The target is a virulence protein of the RhuM family from Bacteroidales.

Target sequence: MTMKGKDINSKVRQTITMDEHGNIVIPNGEIWMGEFEIADLFGVFGHTVRTQVKKIYRDGLLHPCTAERNIRVAEGRWLDVYSLEMVIALAFRIRSQRAKRLREHVIAMLTERHERFVMLLPARAGSPC

Starting minibinder sequence: PPPSSAALSARERLKARMRRIILKLVAAFEAERAARGGGEPSVFADDERTRRLFRRFEESLAQ

Predicted starting complex, target first:
Amino acid sequence: MTMKGKDINSKVRQTITMDEHGNIVIPNGEIWMGEFEIADLFGVFGHTVRTQVKKIYRDGLLHPCTAERNIRVAEGRWLDVYSLEMVIALAFRIRSQRAKRLREHVIAMLTERHERFVMLLPARAGSPC
Amino acid sequence: PPPSSAALSARERLKARMRRIILKLVAAFEAERAARGGGEPSVFADDERTRRLFRRFEESLAQ
């Protein structure tokens, strides 16, 4: 079975997903997500995503010139996608269980220096220098 | 063995972008609280754990 739309979406960019256990997966690559992908991630309707995007732009938190791209997904077909920054900003505006999971994950990731790897890495191998 | 040097650099860039947008969100929440009557942002109304983590994160960034 060939999943043409899936190939197009996955080849140029990556997306944030939730695995079968409810764990957030944030890839290290270039993250851009379409409206429906964000809606699916957060477990909400697309119009909820659109409404909050408009509010984010109105409030000046992000600007369309940096938060949006139009990418080619097939010959003659284009998809509007949102930046990582927009997805995270939406997680802090959308009230859903899945959005809560992402908020928790991001904050833990940013406040976690080596908490979960201390037992595996008694001394950090790398340094800033 | 740990991931490649390029993968570690990509992870650090990702975290830096996340940190930047979180700082903007902190400023926006403070402004909203001041302007609209001092309540917590509605997204935190039923998410006390995230609010606590968010505050610790803010404190770690003050340095």

All structures and binding effects described here come from computation, not measurement.

## Mutant 1: A45W, F54Y, F57L

The binder carrying A45W, F54Y and F57L shows predicted binding about equal to that of the starting design, which remains the baseline. Binder F54 rests on target F92 and I107, and binder F57 on target L110 and T111. Their replacements give up nearly all of this, and W45 finds no lasting partner. New packing of binder F29 and V43 on target R93 and R95, respectively, may compensate.

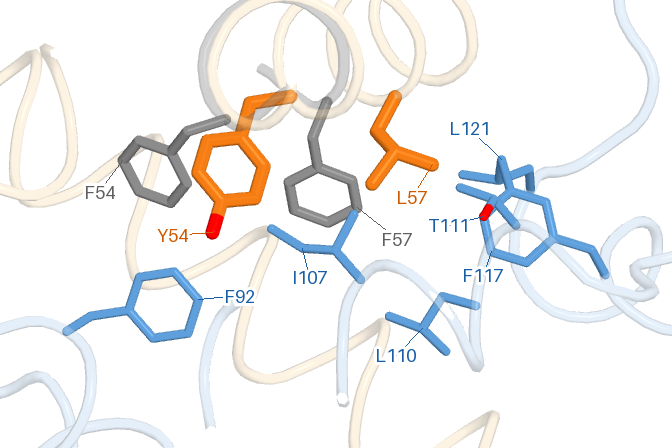
F54Y and F57L near target F92, I107, L110 and T111, with old side chains gray, new ones orange and target residues blue. The close-ups each come from a single predicted structure, whose polar contacts are dashed; the description keeps to bonds found in a majority of the models.

## Mutant 2: M18I, I21K, F54V

Owing to M18I, I21K and F54V, the modelled complex weakens sharply, and the binder cannot be placed reliably. In the baseline, M18 and I21 cover a largely nonpolar target surface that includes L62, L84, I88 and V106. Branching, added charge and a lost aromatic ring could each spoil the fit, but their effects cannot be separated.

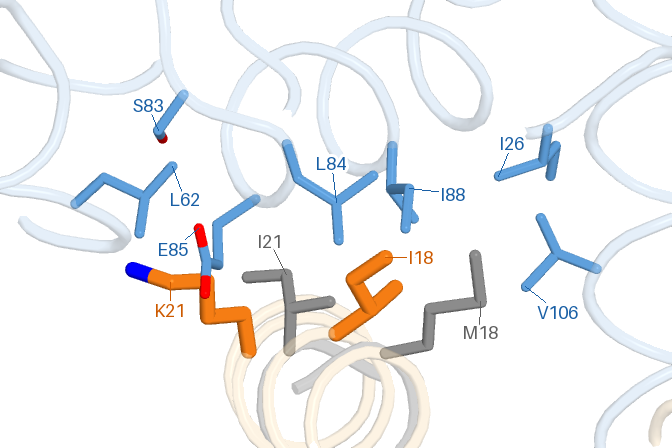
M18I and I21K laid onto the baseline pose, near target L62, L84, E85 and I88.

## Mutant 3: L14S, M18W, F54M

In the presence of L14S, M18W and F54M, predicted binding appears greatly diminished, with no dependable binding geometry. Serine probably cannot replace binder L14 against target L84, and tryptophan may be too bulky where the binder's flexible M18 fits among target I88, V106 and M109.

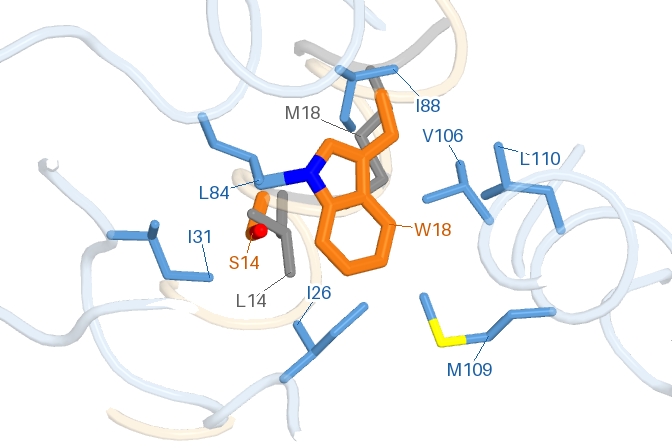
M18W and L14S near target I26, L84, I88, V106 and M109.

## Mutant 4: R17N, R19T, F29G

Given R17N, R19T and F29G, binding is expected to be much weaker. The substitutions remove the salt bridge from binder R17 to target E85 and the ring that binder F29 sets against target F92. Glycine may also loosen the first helix, though no trustworthy structure emerges to show which change matters.

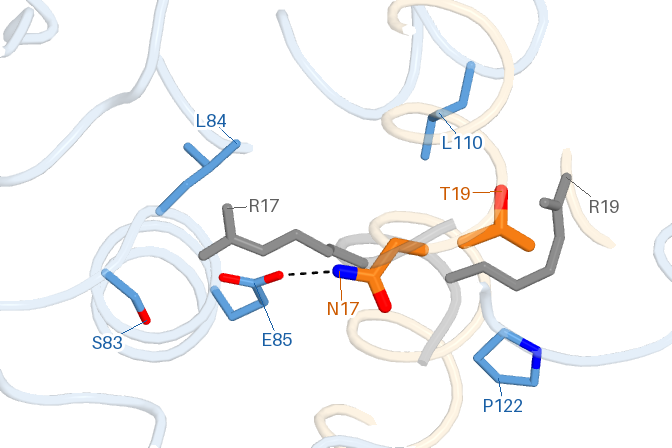
R17N and R19T near target L84, E85 and L110.

## Mutant 5: K24R

Against the target, the K24R mutant is predicted to perform on par with the baseline, and it is not retained. Both lysine and arginine lie against target L61 and donate a hydrogen bond to its backbone, so either long, basic side chain seems adequate.

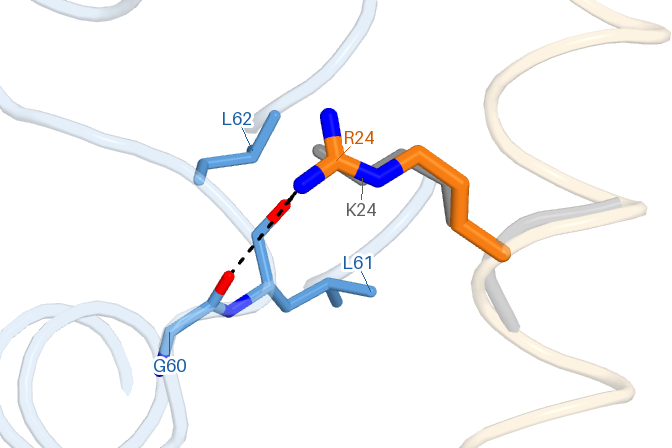
K24R beside target G60, L61 and L62.

## Mutant 6: R17E, R19K, L53I

The R17E, R19K and L53I mutant shows reduced predicted binding. Binder E17 still touches target L84 but cannot pair with the target's acidic E85, which instead bridges to binder K24. Binder I53 loses the leucine's hold on target I107. These losses plausibly outweigh the closer contact of binder K19 with target L110.

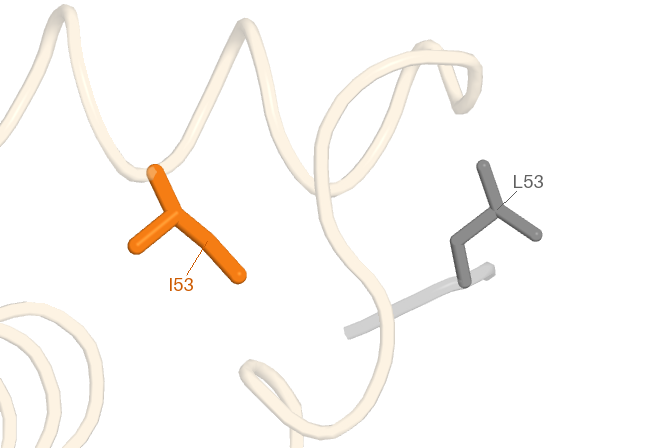
L53I, with the old binder laid onto the new pose and no target residue near enough to draw.

## Mutant 7: A10L, R17H, T50R

With A10L, R17H and T50R, the computed complex weakens greatly and has no well-defined arrangement. Histidine is a short, mostly neutral replacement for the arginine that reaches target E85. Binder R50 would also bring positive charge near target K100 and R103, which threonine only grazes. Either change could contribute, as could the added bulk at binder position 10.

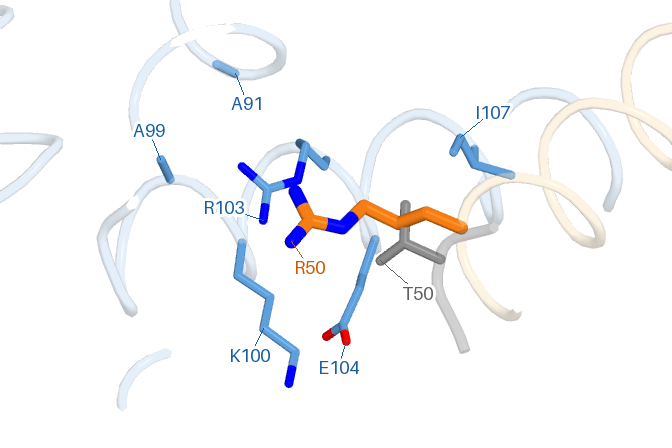
T50R laid onto the baseline pose, near target K100, R103, E104 and I107.

## Mutant 8: R19V, I21W, F29E

In the presence of R19V, I21W and F29E, modelled binding appears diminished. Binder W21 keeps the isoleucine's partners, adding target A89 and a hydrogen bond to the backbone of target E85, while binder V19 meets target L110. However, binder position 29 leaves target F92, and binder L14 and M18 lose packing. Local gains seem to be outweighed elsewhere along the helix.

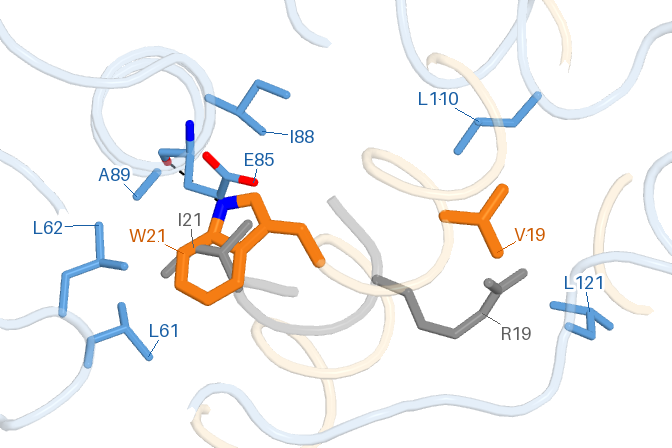
I21W and R19V near target L61, L62, E85, A89 and L110.

## Mutant 9: R19K

Given R19K, binding is expected to be essentially unaltered, and the baseline stands. Both side chains merely brush target L110, and the loss of packing between binder I22 and target V106 has little evident cost. This suggests that the decline of mutant 6 comes from its other substitutions.

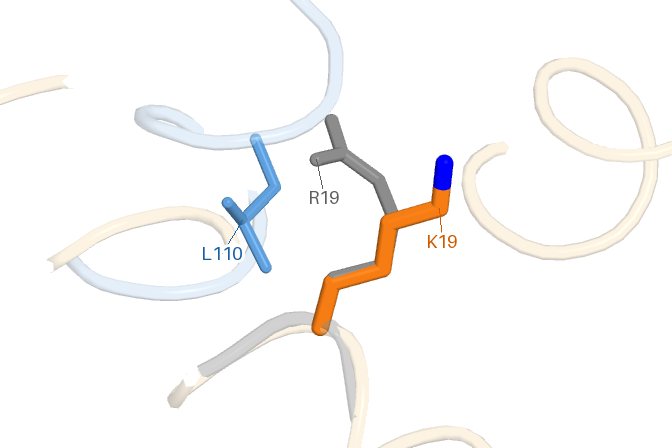
R19K beside target L110.

## Mutant 10: L14V, R17M, F29Y

The L14V, R17M and F29Y mutant is predicted to perform far worse than the baseline, and its position on the target is uncertain. Methionine mimics the nonpolar stem of arginine but offers no charge to target E85. Valine shortens the binder's reach toward target L84, and tyrosine adds a hydroxyl to the ring that meets target F92 in the baseline. Any of these could matter.

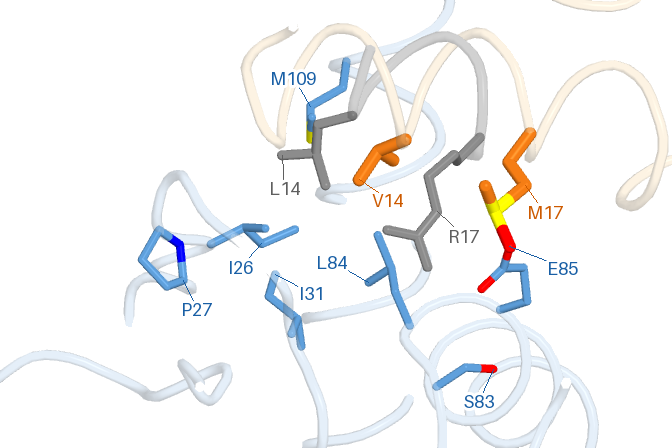
L14V and R17M near target I26, L84 and E85.

## Mutant 11: A10I, I21K, L25F

The A10I, I21K and L25F mutant shows reduced computed binding, and the binder shifts. Binder I10 gains contact with target I26 and L84, but binder K21 trades broad hydrophobic packing for a salt bridge to target E85. Binder F25 gains target L62 and loses target F92. An ion pair may be poor compensation for the nonpolar surface that isoleucine covers.

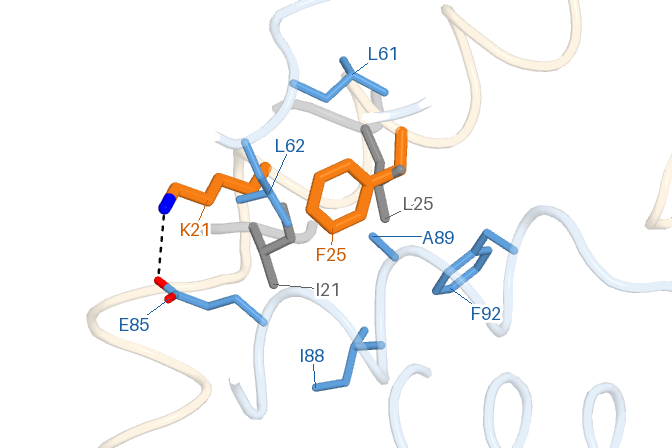
L25F and I21K near target L61, L62, E85 and F92.

## Mutant 12: R17T, K24F, F29I

Owing to R17T, K24F and F29I, the predicted complex weakens severely, leaving no credible placement. Threonine cannot form the salt bridge to target E85, nor can a phenylalanine side chain hydrogen-bond to the backbone of target L61. Every mutant lacking binder R17 has fared worse, which suggests that it matters, although none changes it alone.

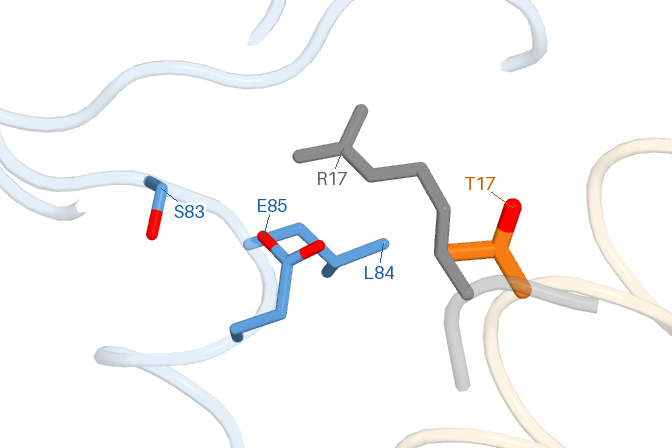
R17T beside target S83, L84 and E85.

## Mutant 13: T50E

In the presence of T50E, computed binding appears largely unaffected, and the baseline is kept. Binder E50 forms a salt bridge with target R103, but binder D47 loses its own bridge to that arginine. The new carboxylate also lies near target E104, so attraction and repulsion may roughly cancel.

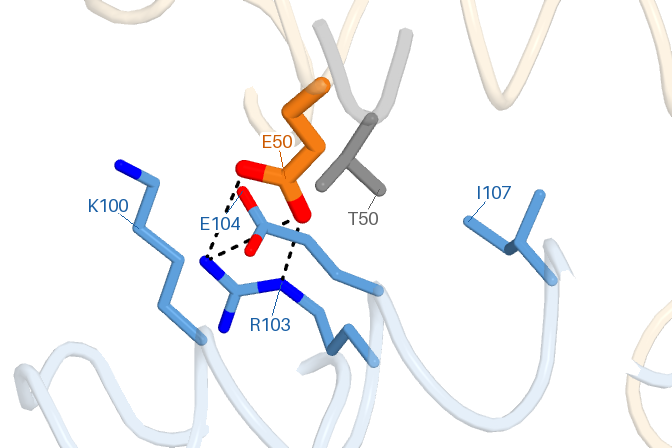
T50E near target K100, R103, E104 and I107.

## Mutant 14: A16L, I22M, L25I

Given A16L, I22M and L25I, binding is expected to improve, and this mutant becomes the baseline. Binder M22 keeps the isoleucine's contacts with target F92 and V106 and extends to target L110. Binder I25 stays on target F92 while moving from target L61 and A89 toward I88. Binder position 16 has no steady partner before or after. A closer hydrophobic fit is a plausible explanation, despite some packing lost by binder K15 and M18, but no single substitution can be credited.

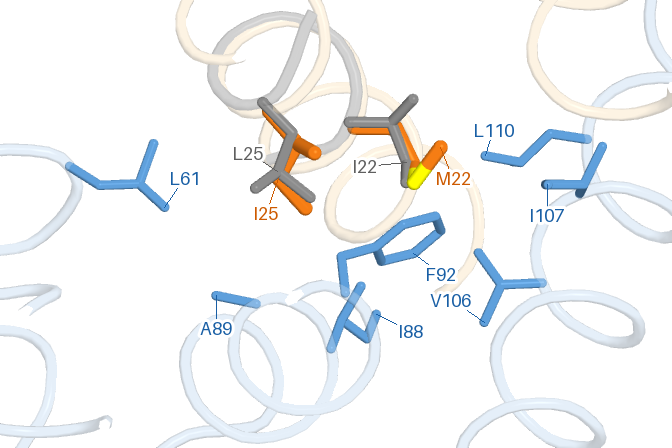
I22M and L25I near target I88, F92, V106 and L110.

## Mutant 15: D47W

Against the target, the D47W mutant is predicted to perform far better than the baseline, and replaces it. Binder D47 bridges to target K100 and R103 but sits near the like-charged target E104. W47 makes no lasting target contact, so direct packing does not explain the gain. Elsewhere, binder A45 gains a backbone-to-backbone hydrogen bond with target F92, binder F29 and V43 leave that residue, and binder M22 reaches target I107. The substitution may act indirectly, letting the neighboring loop settle differently.

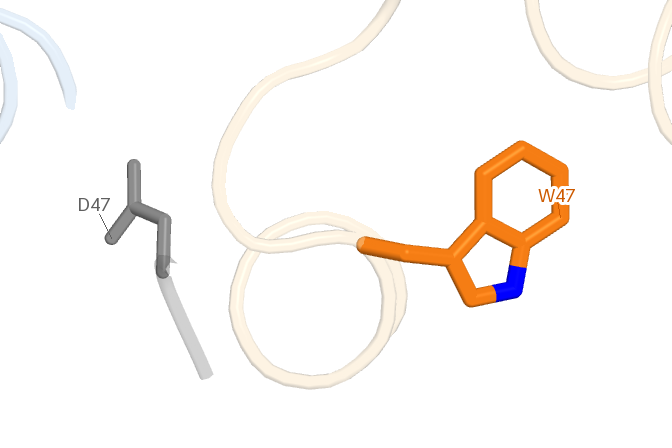
D47W, with the old binder laid onto the new pose and no target residue within drawing range.

## Mutant 16: I25L, F54W, R56V

The I25L, F54W and R56V mutant shows reduced predicted binding and is set aside. Restoring binder L25 exchanges target I88 for L61. On the binder's second helix, W54 loses the phenylalanine's contact with target F92, and V56 loses the arginine's contact with target I107. The larger ring may fit poorly, and valine may be too short.

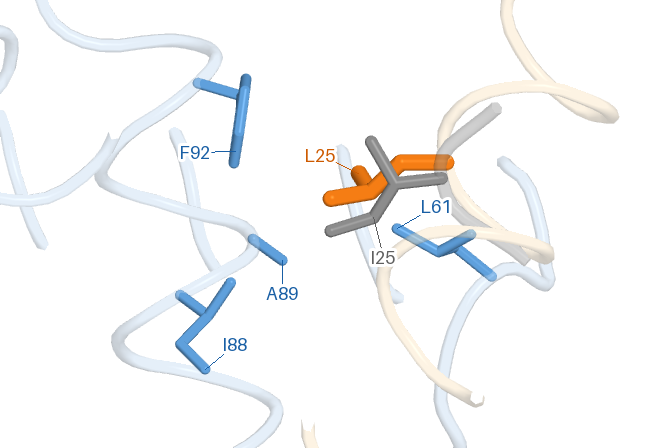
I25L near target L61, I88, A89 and F92.

## Mutant 17: K15I, E32D, V43A

With K15I, E32D and V43A, the modelled complex stays about as strong as before, and the baseline is unchanged. Binder I15 gives up salt bridges to target E112 and E115 and packing on L110, but keeps target M109 and gains F117. Hydrophobic contact may offset the lost ion pairs. Binder positions 32 and 43 have little or no target contact in either form.

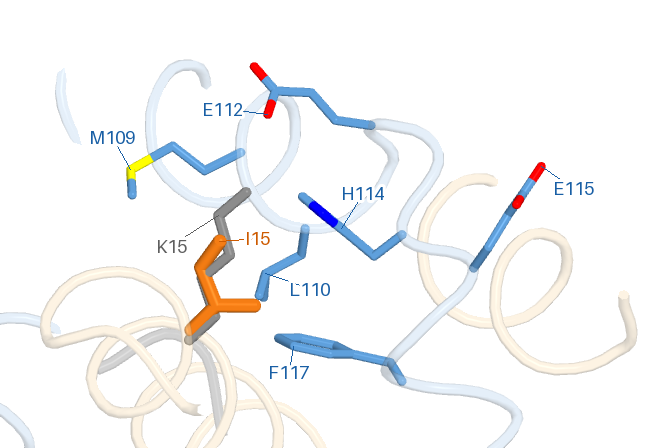
K15I near target M109, L110, E112, E115 and F117.

## Mutant 18: S5P, K15I, V43A

In the presence of S5P, K15I and V43A, predicted binding appears essentially unaffected, and none is carried forward. Binder I15 again trades its salt bridges for target F117, this time keeping both target M109 and L110. Binder position 5 lies in a loop with no steady target contact, which may explain why proline is tolerated.

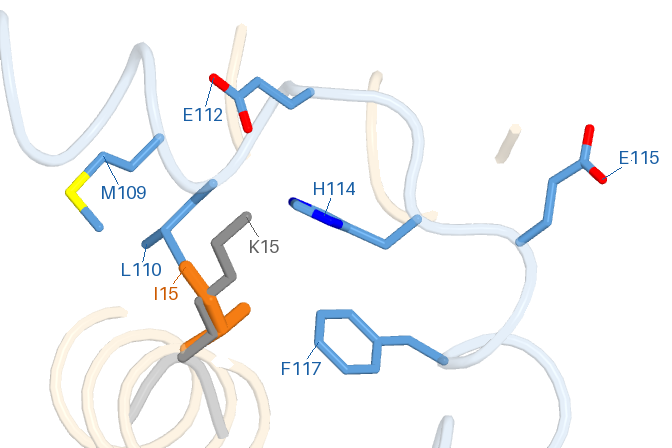
K15I beside target M109, L110, E112, E115 and F117.

## What the target asks of a binder

The best design overall is mutant 15, which carries A16L, I22M, L25I and D47W. Its interface is modelled with confidence, and its predicted binding is far better than that of the starting design.

Final sequence: PPPSSAALSARERLKLRMRRIMLKIVAAFEAERAARGGGEPSVFADWERTRRLFRRFEESLAQ

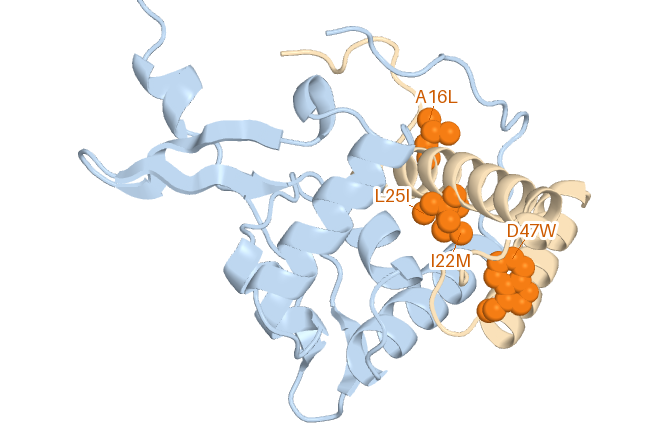
The final complex, with the target pale blue, the binder pale orange and the side chains of A16L, I22M, L25I and D47W as orange spheres.

The predictions favor a helix that lays aliphatic and methionine side chains across the target's hydrophobic surface, around I88, F92, V106 and L110. In the best binder, flexible methionines at 18 and 22 and isoleucines at 21 and 25 fill this role. Long, basic binder residues flank them: R17 pairs with target E85, and lysine or arginine at 24 donates a hydrogen bond to the backbone of target L61. Binder position 15 appears to accept either lysine or isoleucine.

The predictions also favor surrounding target F92 with binder F44, F54 and the backbone of A45, while binder L53 and R56 cover target I107. Tryptophan is strongly preferred to aspartate at binder position 47, the only gain traced to a single substitution, although its action seems indirect.

The changes to avoid are less certain because they come in combinations. Weaker predicted binding accompanies replacing binder R17, shortening L14, putting a branched or bulky residue at 18, placing lysine or tryptophan at 21, and, in the starting design, replacing F29. A new salt bridge is no assurance of improvement, and the favored designs preserve the central hydrophobic fit.